The target is a MazF family transcriptional regulator from Actinomycetes.

Target sequence: MRQGQVWQFERDRPSKEDDPRTPYRVVVSADYRLPPERRWVLTVPIVSTLDVDTPVAVRLQPGDPVKGFIRADEVTRTYVPWLTGPVGMITVATLNALAAALRTEMDL

Starting binder: HDESEEEAEEFREQLRFLFRQLRELREIIKNNPDFSEDELIQITWAAIEIGINFLEIVDEFAEKFPEVGPEADDLRKEFKEIFREM

Predicted starting complex, target first:
Amino acid sequence: MRQGQVWQFERDRPSKEDDPRTPYRVVVSADYRLPPERRWVLTVPIVSTLDVDTPVAVRLQPGDPVKGFIRADEVTRTYVPWLTGPVGMITVATLNALAAALRTEMDL
Amino acid sequence: HDESEEEAEEFREQLRFLFRQLRELREIIKNNPDFSEDELIQITWAAIEIGINFLEIVDEFAEKFPEVGPEADDLRKEFKEIFREM
Repeated sequence: MRQGQVWQFERDRPSKEDDPRTPYRVVVSADYRLPPERRWVLTVPIVSTLDVDTPVAVRLQPGDPVKGFIRADEVTRTYVPWLTGPVGMITVATLNALAAALRTEMDL
Repeated sequence: HDESEEEAEEFREQLRFLFRQLRELREIIKNNPDFSEDELIQITWAAIEIGINFLEIVDEFAEKFPEVGPEADDLRKEFKEIFREM
């Protein structure tokens, strides 16, 4: 597991039509804080749609492993055994945009 | 019987620890101005993770002890200043 990887989180699988959730999350914990030393990591969810384009949502680009939007306002601690993957790695540009979005969300 | 004051001090100790972690990162940046892009990304995310933990703890502190609201606001300001100096 490495920072910037997209992992599957089955509990976020869309259950109904119009559900914007996807079963994908981006790992945002720094590499030195990742397994095997830790059982919990920080992730942000990827959703398929947004109501509005906000500075705390990061639009995924063609170089990224999946389509959609990263919800930086939904950062949470995620239990590592419930993650499967990796599916791929987001680009450096996307990772930098995500860092800026998280700083905006935290007013840092 | 003042167990609530002991609990409030526990929150303050956790917050002091997070301030120390952030100041240590700031010192690492100051001592190595020639970081690669990858190294800078890792340090930025380490600071963001400390910030997420800080906001969680300070918000819980203010929620459990509403009387510390002004103290919590001062702590948020101090933390933001260190974070912005990085």

None of these binders has been made or assayed; every structure and binding effect is computed.

The first step is A46R+E49A, in the binder's second helix. A46 rests against target Y32, while E49 lies against target S29 and L42 and forms a salt bridge with R33. Relative to the starting design, which serves as parent until bettered, the pair lowers predicted affinity. The variant has no reliable bound structure. Losing the salt bridge may matter, but so may the bulky arginine.

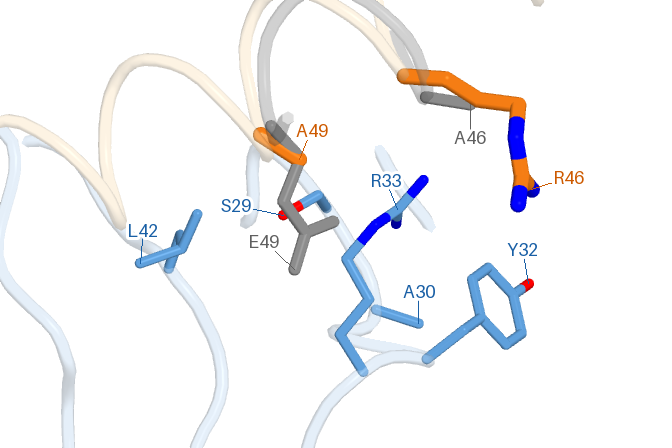
A46R+E49A near target S29, Y32, R33 and L42, with old side chains gray, new ones orange and target residues blue. These views use one predicted model apiece and draw its polar contacts as dashes; only those that persist from model to model count as bonds in the text.

E49G+F83M replaces the same glutamate along with F83, a third-helix residue touching target R103 and L108. The binder is expected to bind less tightly. Its placement is uncertain, though glycine both removes the charge and tends to destabilize a helix.

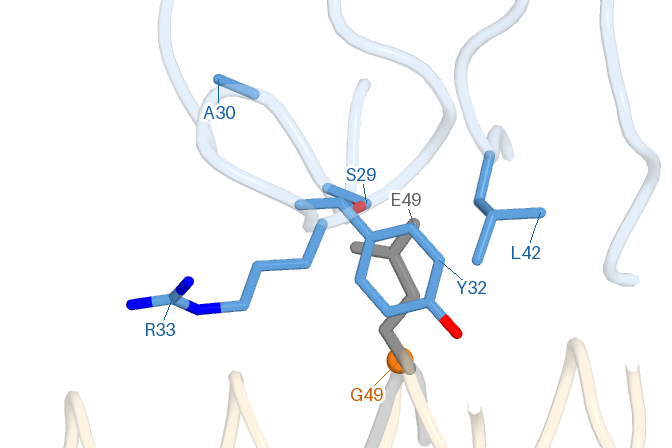
E49G beside target S29, R33 and L42.

E49R reverses the charge facing target R33. The target is predicted to find this binder a looser partner. No dependable complex emerges, but repulsion between the two arginines is a reasonable inference.

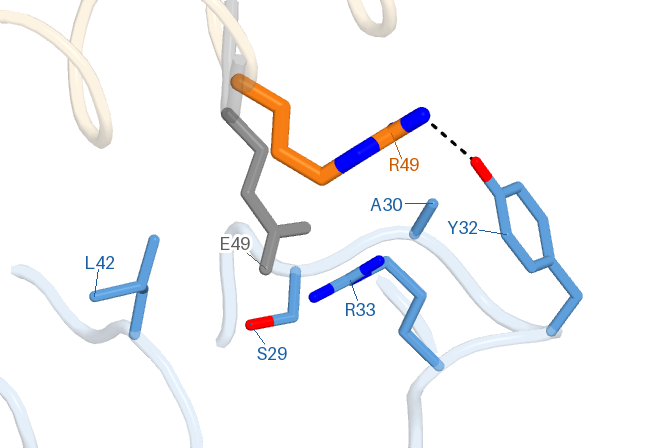
E49R beside target S29, R33 and L42.

Q42N shortens a second-helix side chain that hydrogen-bonds to target Q3 and D31. Computed affinity falls below the parent's. The binding geometry is unresolved; an amide held one methylene closer to the helix may fail to reach those partners.

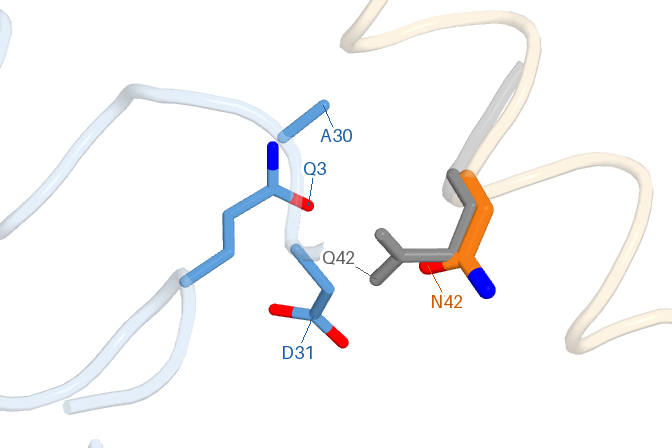
Q42N near target Q3, A30 and D31.

F79P+F83L replaces two third-helix rings, F79 grazing target L108 and F83 meeting both L108 and R103. Weaker binding is expected. The variant cannot be placed with confidence, and proline may distort the helix that presents position 83.

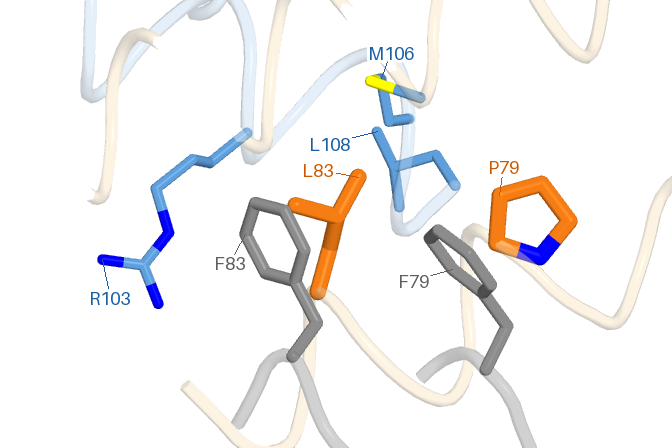
F79P+F83L near target R103, M106 and L108.

I41R+E56F alters two distant points on the second helix, where I41 touches target L95 and E56 pairs with target R77. The result is a tighter predicted partner and becomes the parent. R41 hydrogen-bonds to target N96, and F56 lies across target L42, V75, T76 and R77. Binder E49 gains a salt bridge to target R38, while binder Q42 and N53 lose hydrogen bonds. Covering nonpolar surface may repay the lost ion pair, though either replacement could be responsible.

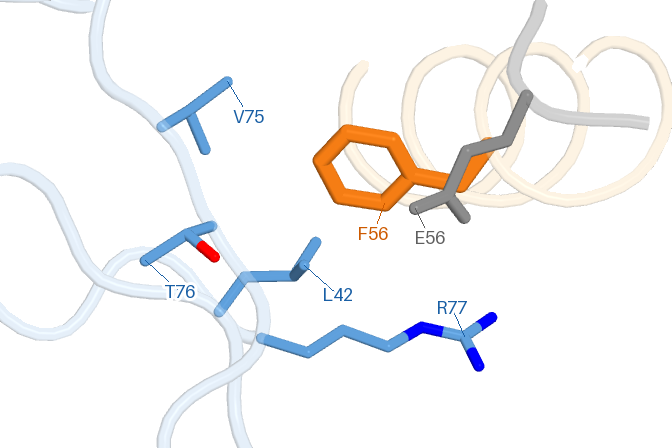
E56F among target L42, V75, T76 and R77.

L55F enlarges a second-helix residue in contact with target M106. Against the parent, it raises predicted affinity greatly and is carried forward. The ring spans target M106 and L108. The binder's third helix also engages more fully, with K80 reaching target L108, F83 reaching R103 and R84 bonding to the backbone of D107, although binder F56 loses some packing. The larger ring probably helps seat the target's C-terminal tail.

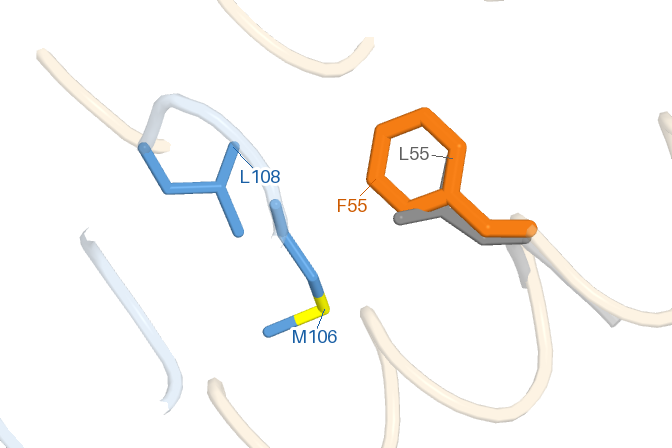
L55F beside target M106 and L108.

In R41Y+R84H, the first arginine only skims target V92, L95 and N96, whereas the second holds target D107 by a salt bridge and a backbone hydrogen bond. The binder is expected to bind much less tightly. Y41 hydrogen-bonds to target Q3 and H84 to the backbone of target L108, but binder K80 and F83 lose contacts. The new bonds seem poor compensation for the grip on D107.

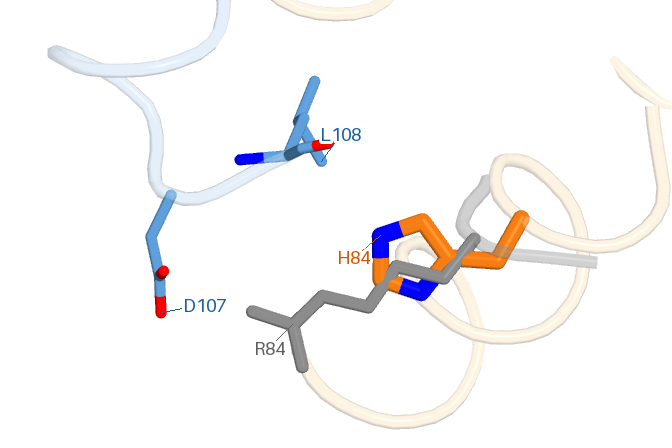
R84H beside target D107 and L108.

W45V+I48K changes the middle of the second helix. W45 nestles among target Q3, V28, L95, L98, A99 and L102, and I48 meets target A99, L102 and R103. The modelled binder is a far looser partner, with no trustworthy bound arrangement. Valine probably leaves a cavity, while lysine brings charge to a largely nonpolar surface.

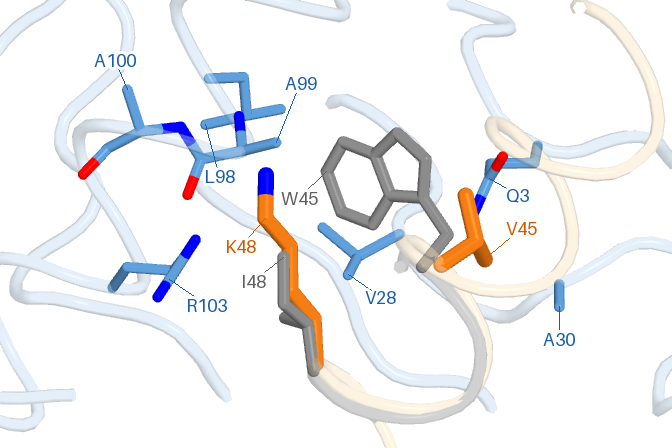
W45V+I48K, overlaid on the parent's pose, near target V28, L98, A99 and R103.

F83Y+R84A adds a hydroxyl to the ring touching target R103 and L108 and truncates the arginine bound to target D107. Predicted affinity drops below the parent's. Y83 keeps only L108, and A84 makes no lasting contact, suggesting a weaker hold on the tail.

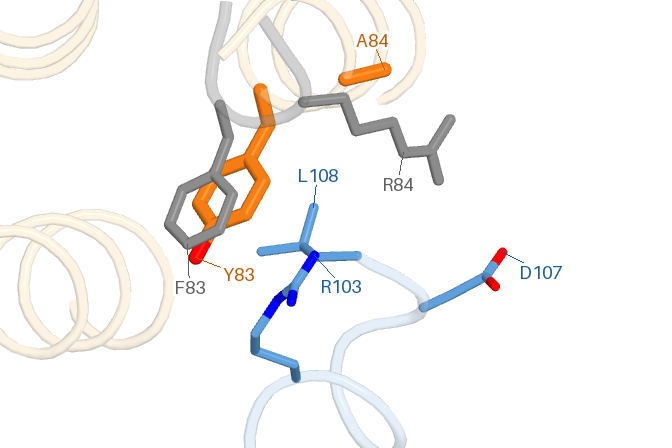
F83Y+R84A near target R103, D107 and L108.

I52M+N53S replaces second-helix neighbors: I52 sits against target L42, V75 and M106, and N53 brushes target L42 and R77. Much weaker binding is expected. M52 additionally reaches target V28 and L102, and S53 meets target L34, but binder E49 loses its bonds to target S29 and R38. The longer methionine may shift the helix, so touching more residues need not mean fitting better.

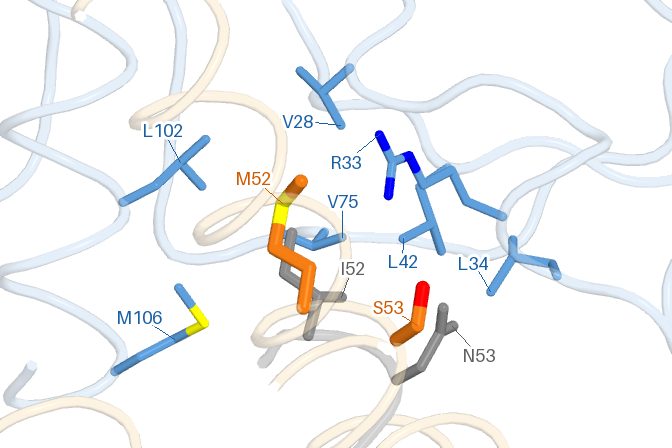
I52M+N53S among target V28, L34, L42, V75, L102 and M106.

F55H+K80Y exchanges the ring on target M106 and L108 and the lysine paired with target D107. The target is predicted to find this a much looser partner. H55 retains only M106, Y80 hardly reaches the tail, and binder E49 loses both salt bridges. A more polar ring and a missing positive charge could each contribute.

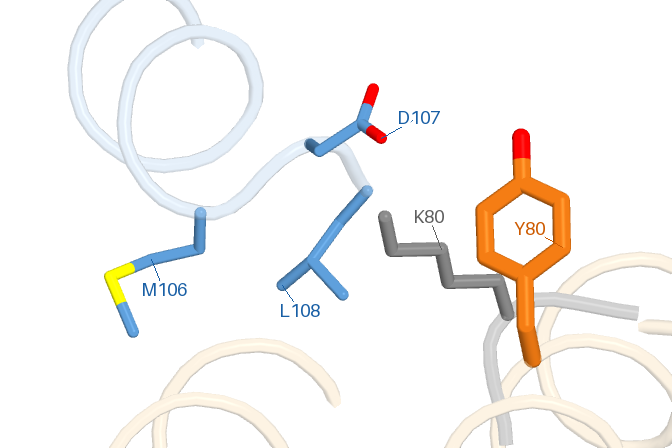
K80Y near target M106, D107 and L108.

A47G removes a second-helix methyl group that has no stable contact with the target. Computed affinity stays near baseline, and the parent is retained. Glycine likewise touches nothing, which may explain the tolerance, although binder E49 loses contact with target S29 and L42.

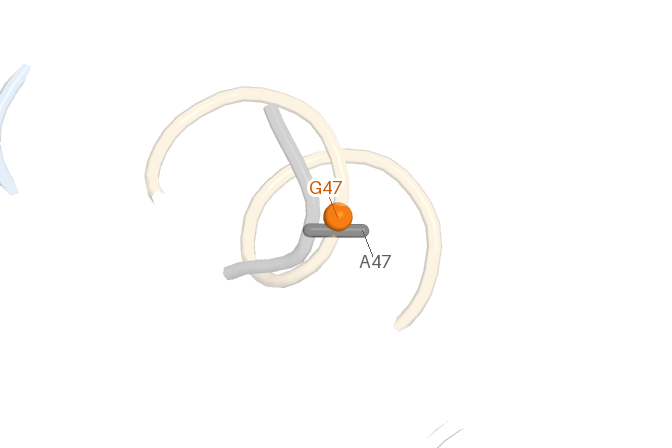
A47G, with no target residue close enough to draw.

E49L+F83E removes one carboxylate and introduces another. In the parent, E49 hydrogen-bonds to target S29 and the A30 backbone and pairs with R33 and R38; F83 touches target R103 and L108. The binder is expected to bind far less tightly. L49 merely rests on S29 and A30, E83 keeps only L108, and binder F55 and K80 slip off that leucine. Leucine cannot sustain the polar network, and E83 may be repelled by the target's acidic terminus.

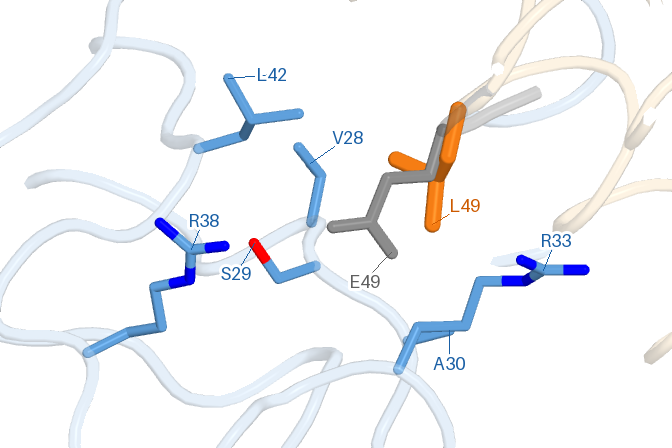
E49L among target S29, A30, R33, R38 and L42.

F55I+F83I replaces both rings that meet target L108 with branched aliphatic chains. This makes a far looser predicted partner. I55 touches only target M106, I83 scarcely reaches L108, and binder R84 releases target D107. Hydrophobicity alone appears insufficient here without the reach and shape of a ring.

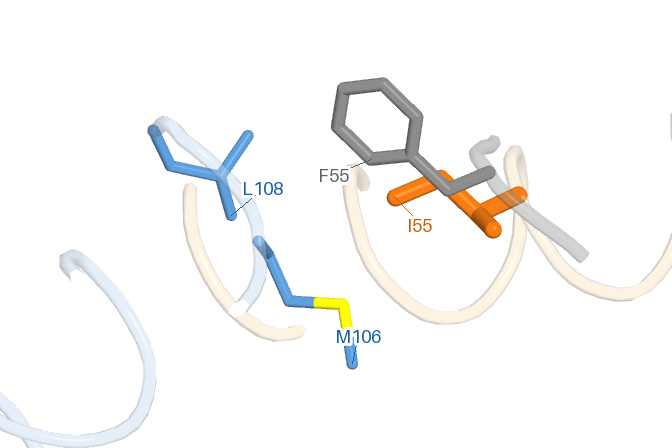
F55I beside target M106 and L108.

R41D reverses a charge in glancing contact with target V92, L95 and N96. Compared with the parent, it lowers computed affinity. D41 has no persistent partner, and binder F83 loses target R103. Aspartate is probably too short and polar to use this edge of the site.

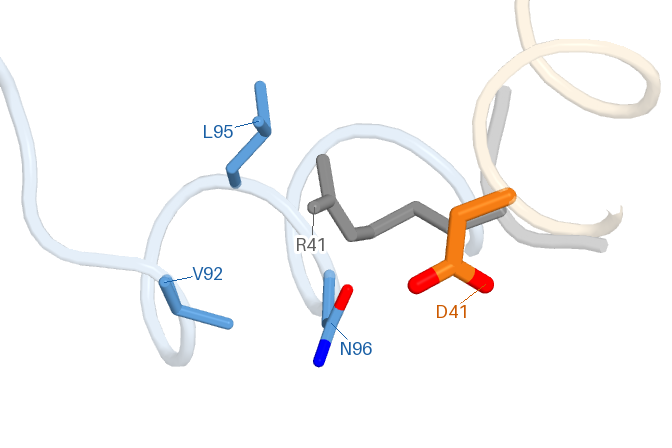
R41D near target V92, L95 and N96.

L18Y+G51A combines a first-helix position lacking steady target contact with a second-helix glycine that just grazes target M106. Tighter binding is expected, and both replacements pass into the parent. A51 now presses against M106, while Y18 stays off the target. The methyl may fill a gap and stiffen the helix, but an indirect contribution from Y18 cannot be excluded.

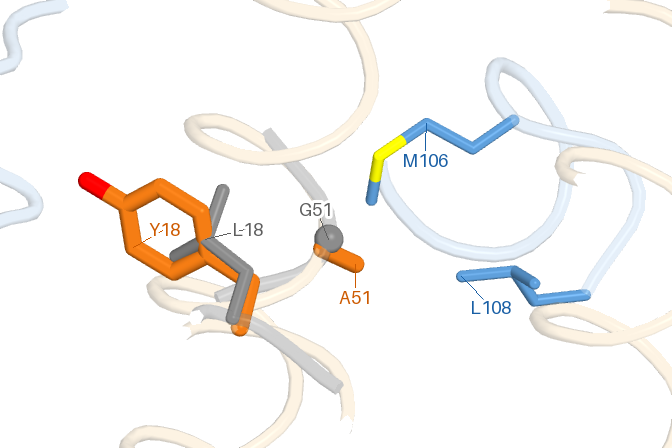
L18Y+G51A, shown with target M106 and L108.

P70E replaces a third-helix proline that does not engage the target. The predicted partner is essentially unchanged, and the parent stands. E70 also remains out of contact, consistent with a position that matters little to recognition.

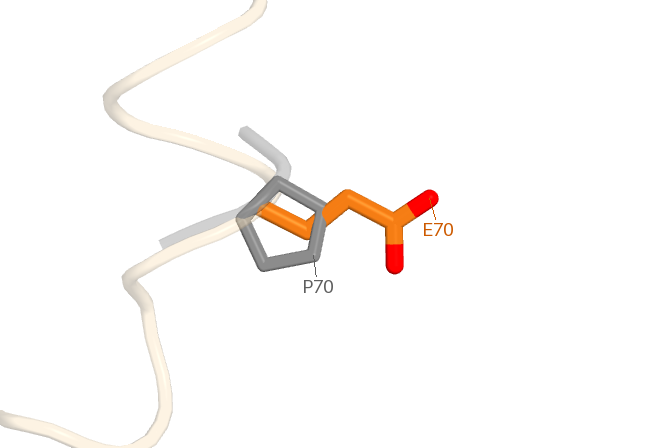
P70E, with no target residue near enough to show.

F56T shrinks the side chain resting on target V75. With the parent as baseline, predicted affinity falls. T56 makes no sustained contact, which suggests that even the ring's limited packing is useful.

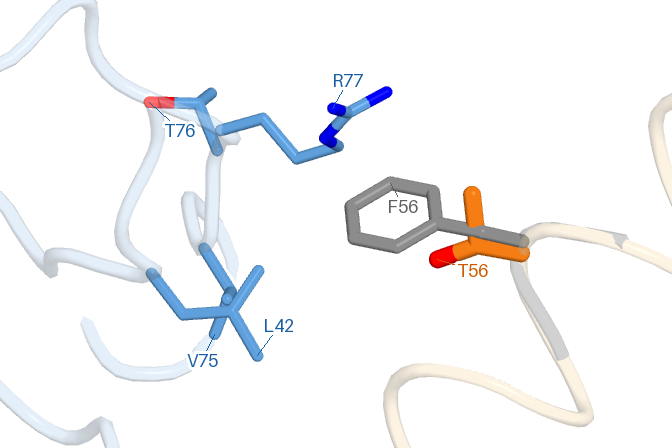
F56T near target L42, V75, T76 and R77.

The best design carries L18Y+I41R+G51A+L55F+E56F. Its interface is modelled with confidence, and it is predicted to bind far more tightly than the starting binder.

Final binder: HDESEEEAEEFREQLRFYFRQLRELREIIKNNPDFSEDELRQITWAAIEIAINFFFIVDEFAEKFPEVGPEADDLRKEFKEIFREM

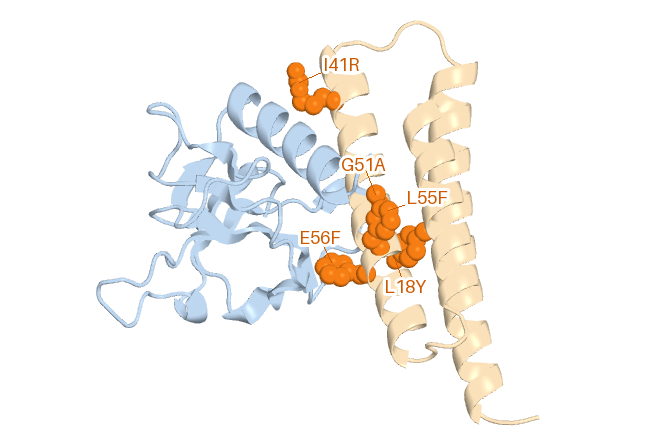
The final complex, with the target pale blue, the binder pale orange and side chains differing from the start as orange spheres.

For this target, the predictions favor a helix with a closely fitted nonpolar face. Binder W45 and I48 cover the surface around target A99 and L102, I52 and F56 meet target V75, and a small A51 sits against target M106. Beside that face, position 49 is best served by glutamate, which hydrogen-bonds to target S29 and A30, although its salt bridges vary between models. At the edge, position 41 does better with a long arginine reaching target N96 than with aspartate. The target's tail favors aromatic rings at binder positions 55 and 83 around its L108, and positive side chains at 80 and 84 for its D107.

The predictions disfavor reversing the charge at binder position 49 and shortening Q42 or F56. On the less direct evidence of paired replacements, they also disfavor shrinking W45, charging position 48, lengthening I52, putting proline at 79, and giving up the phenyl rings or positive charges that hold the tail.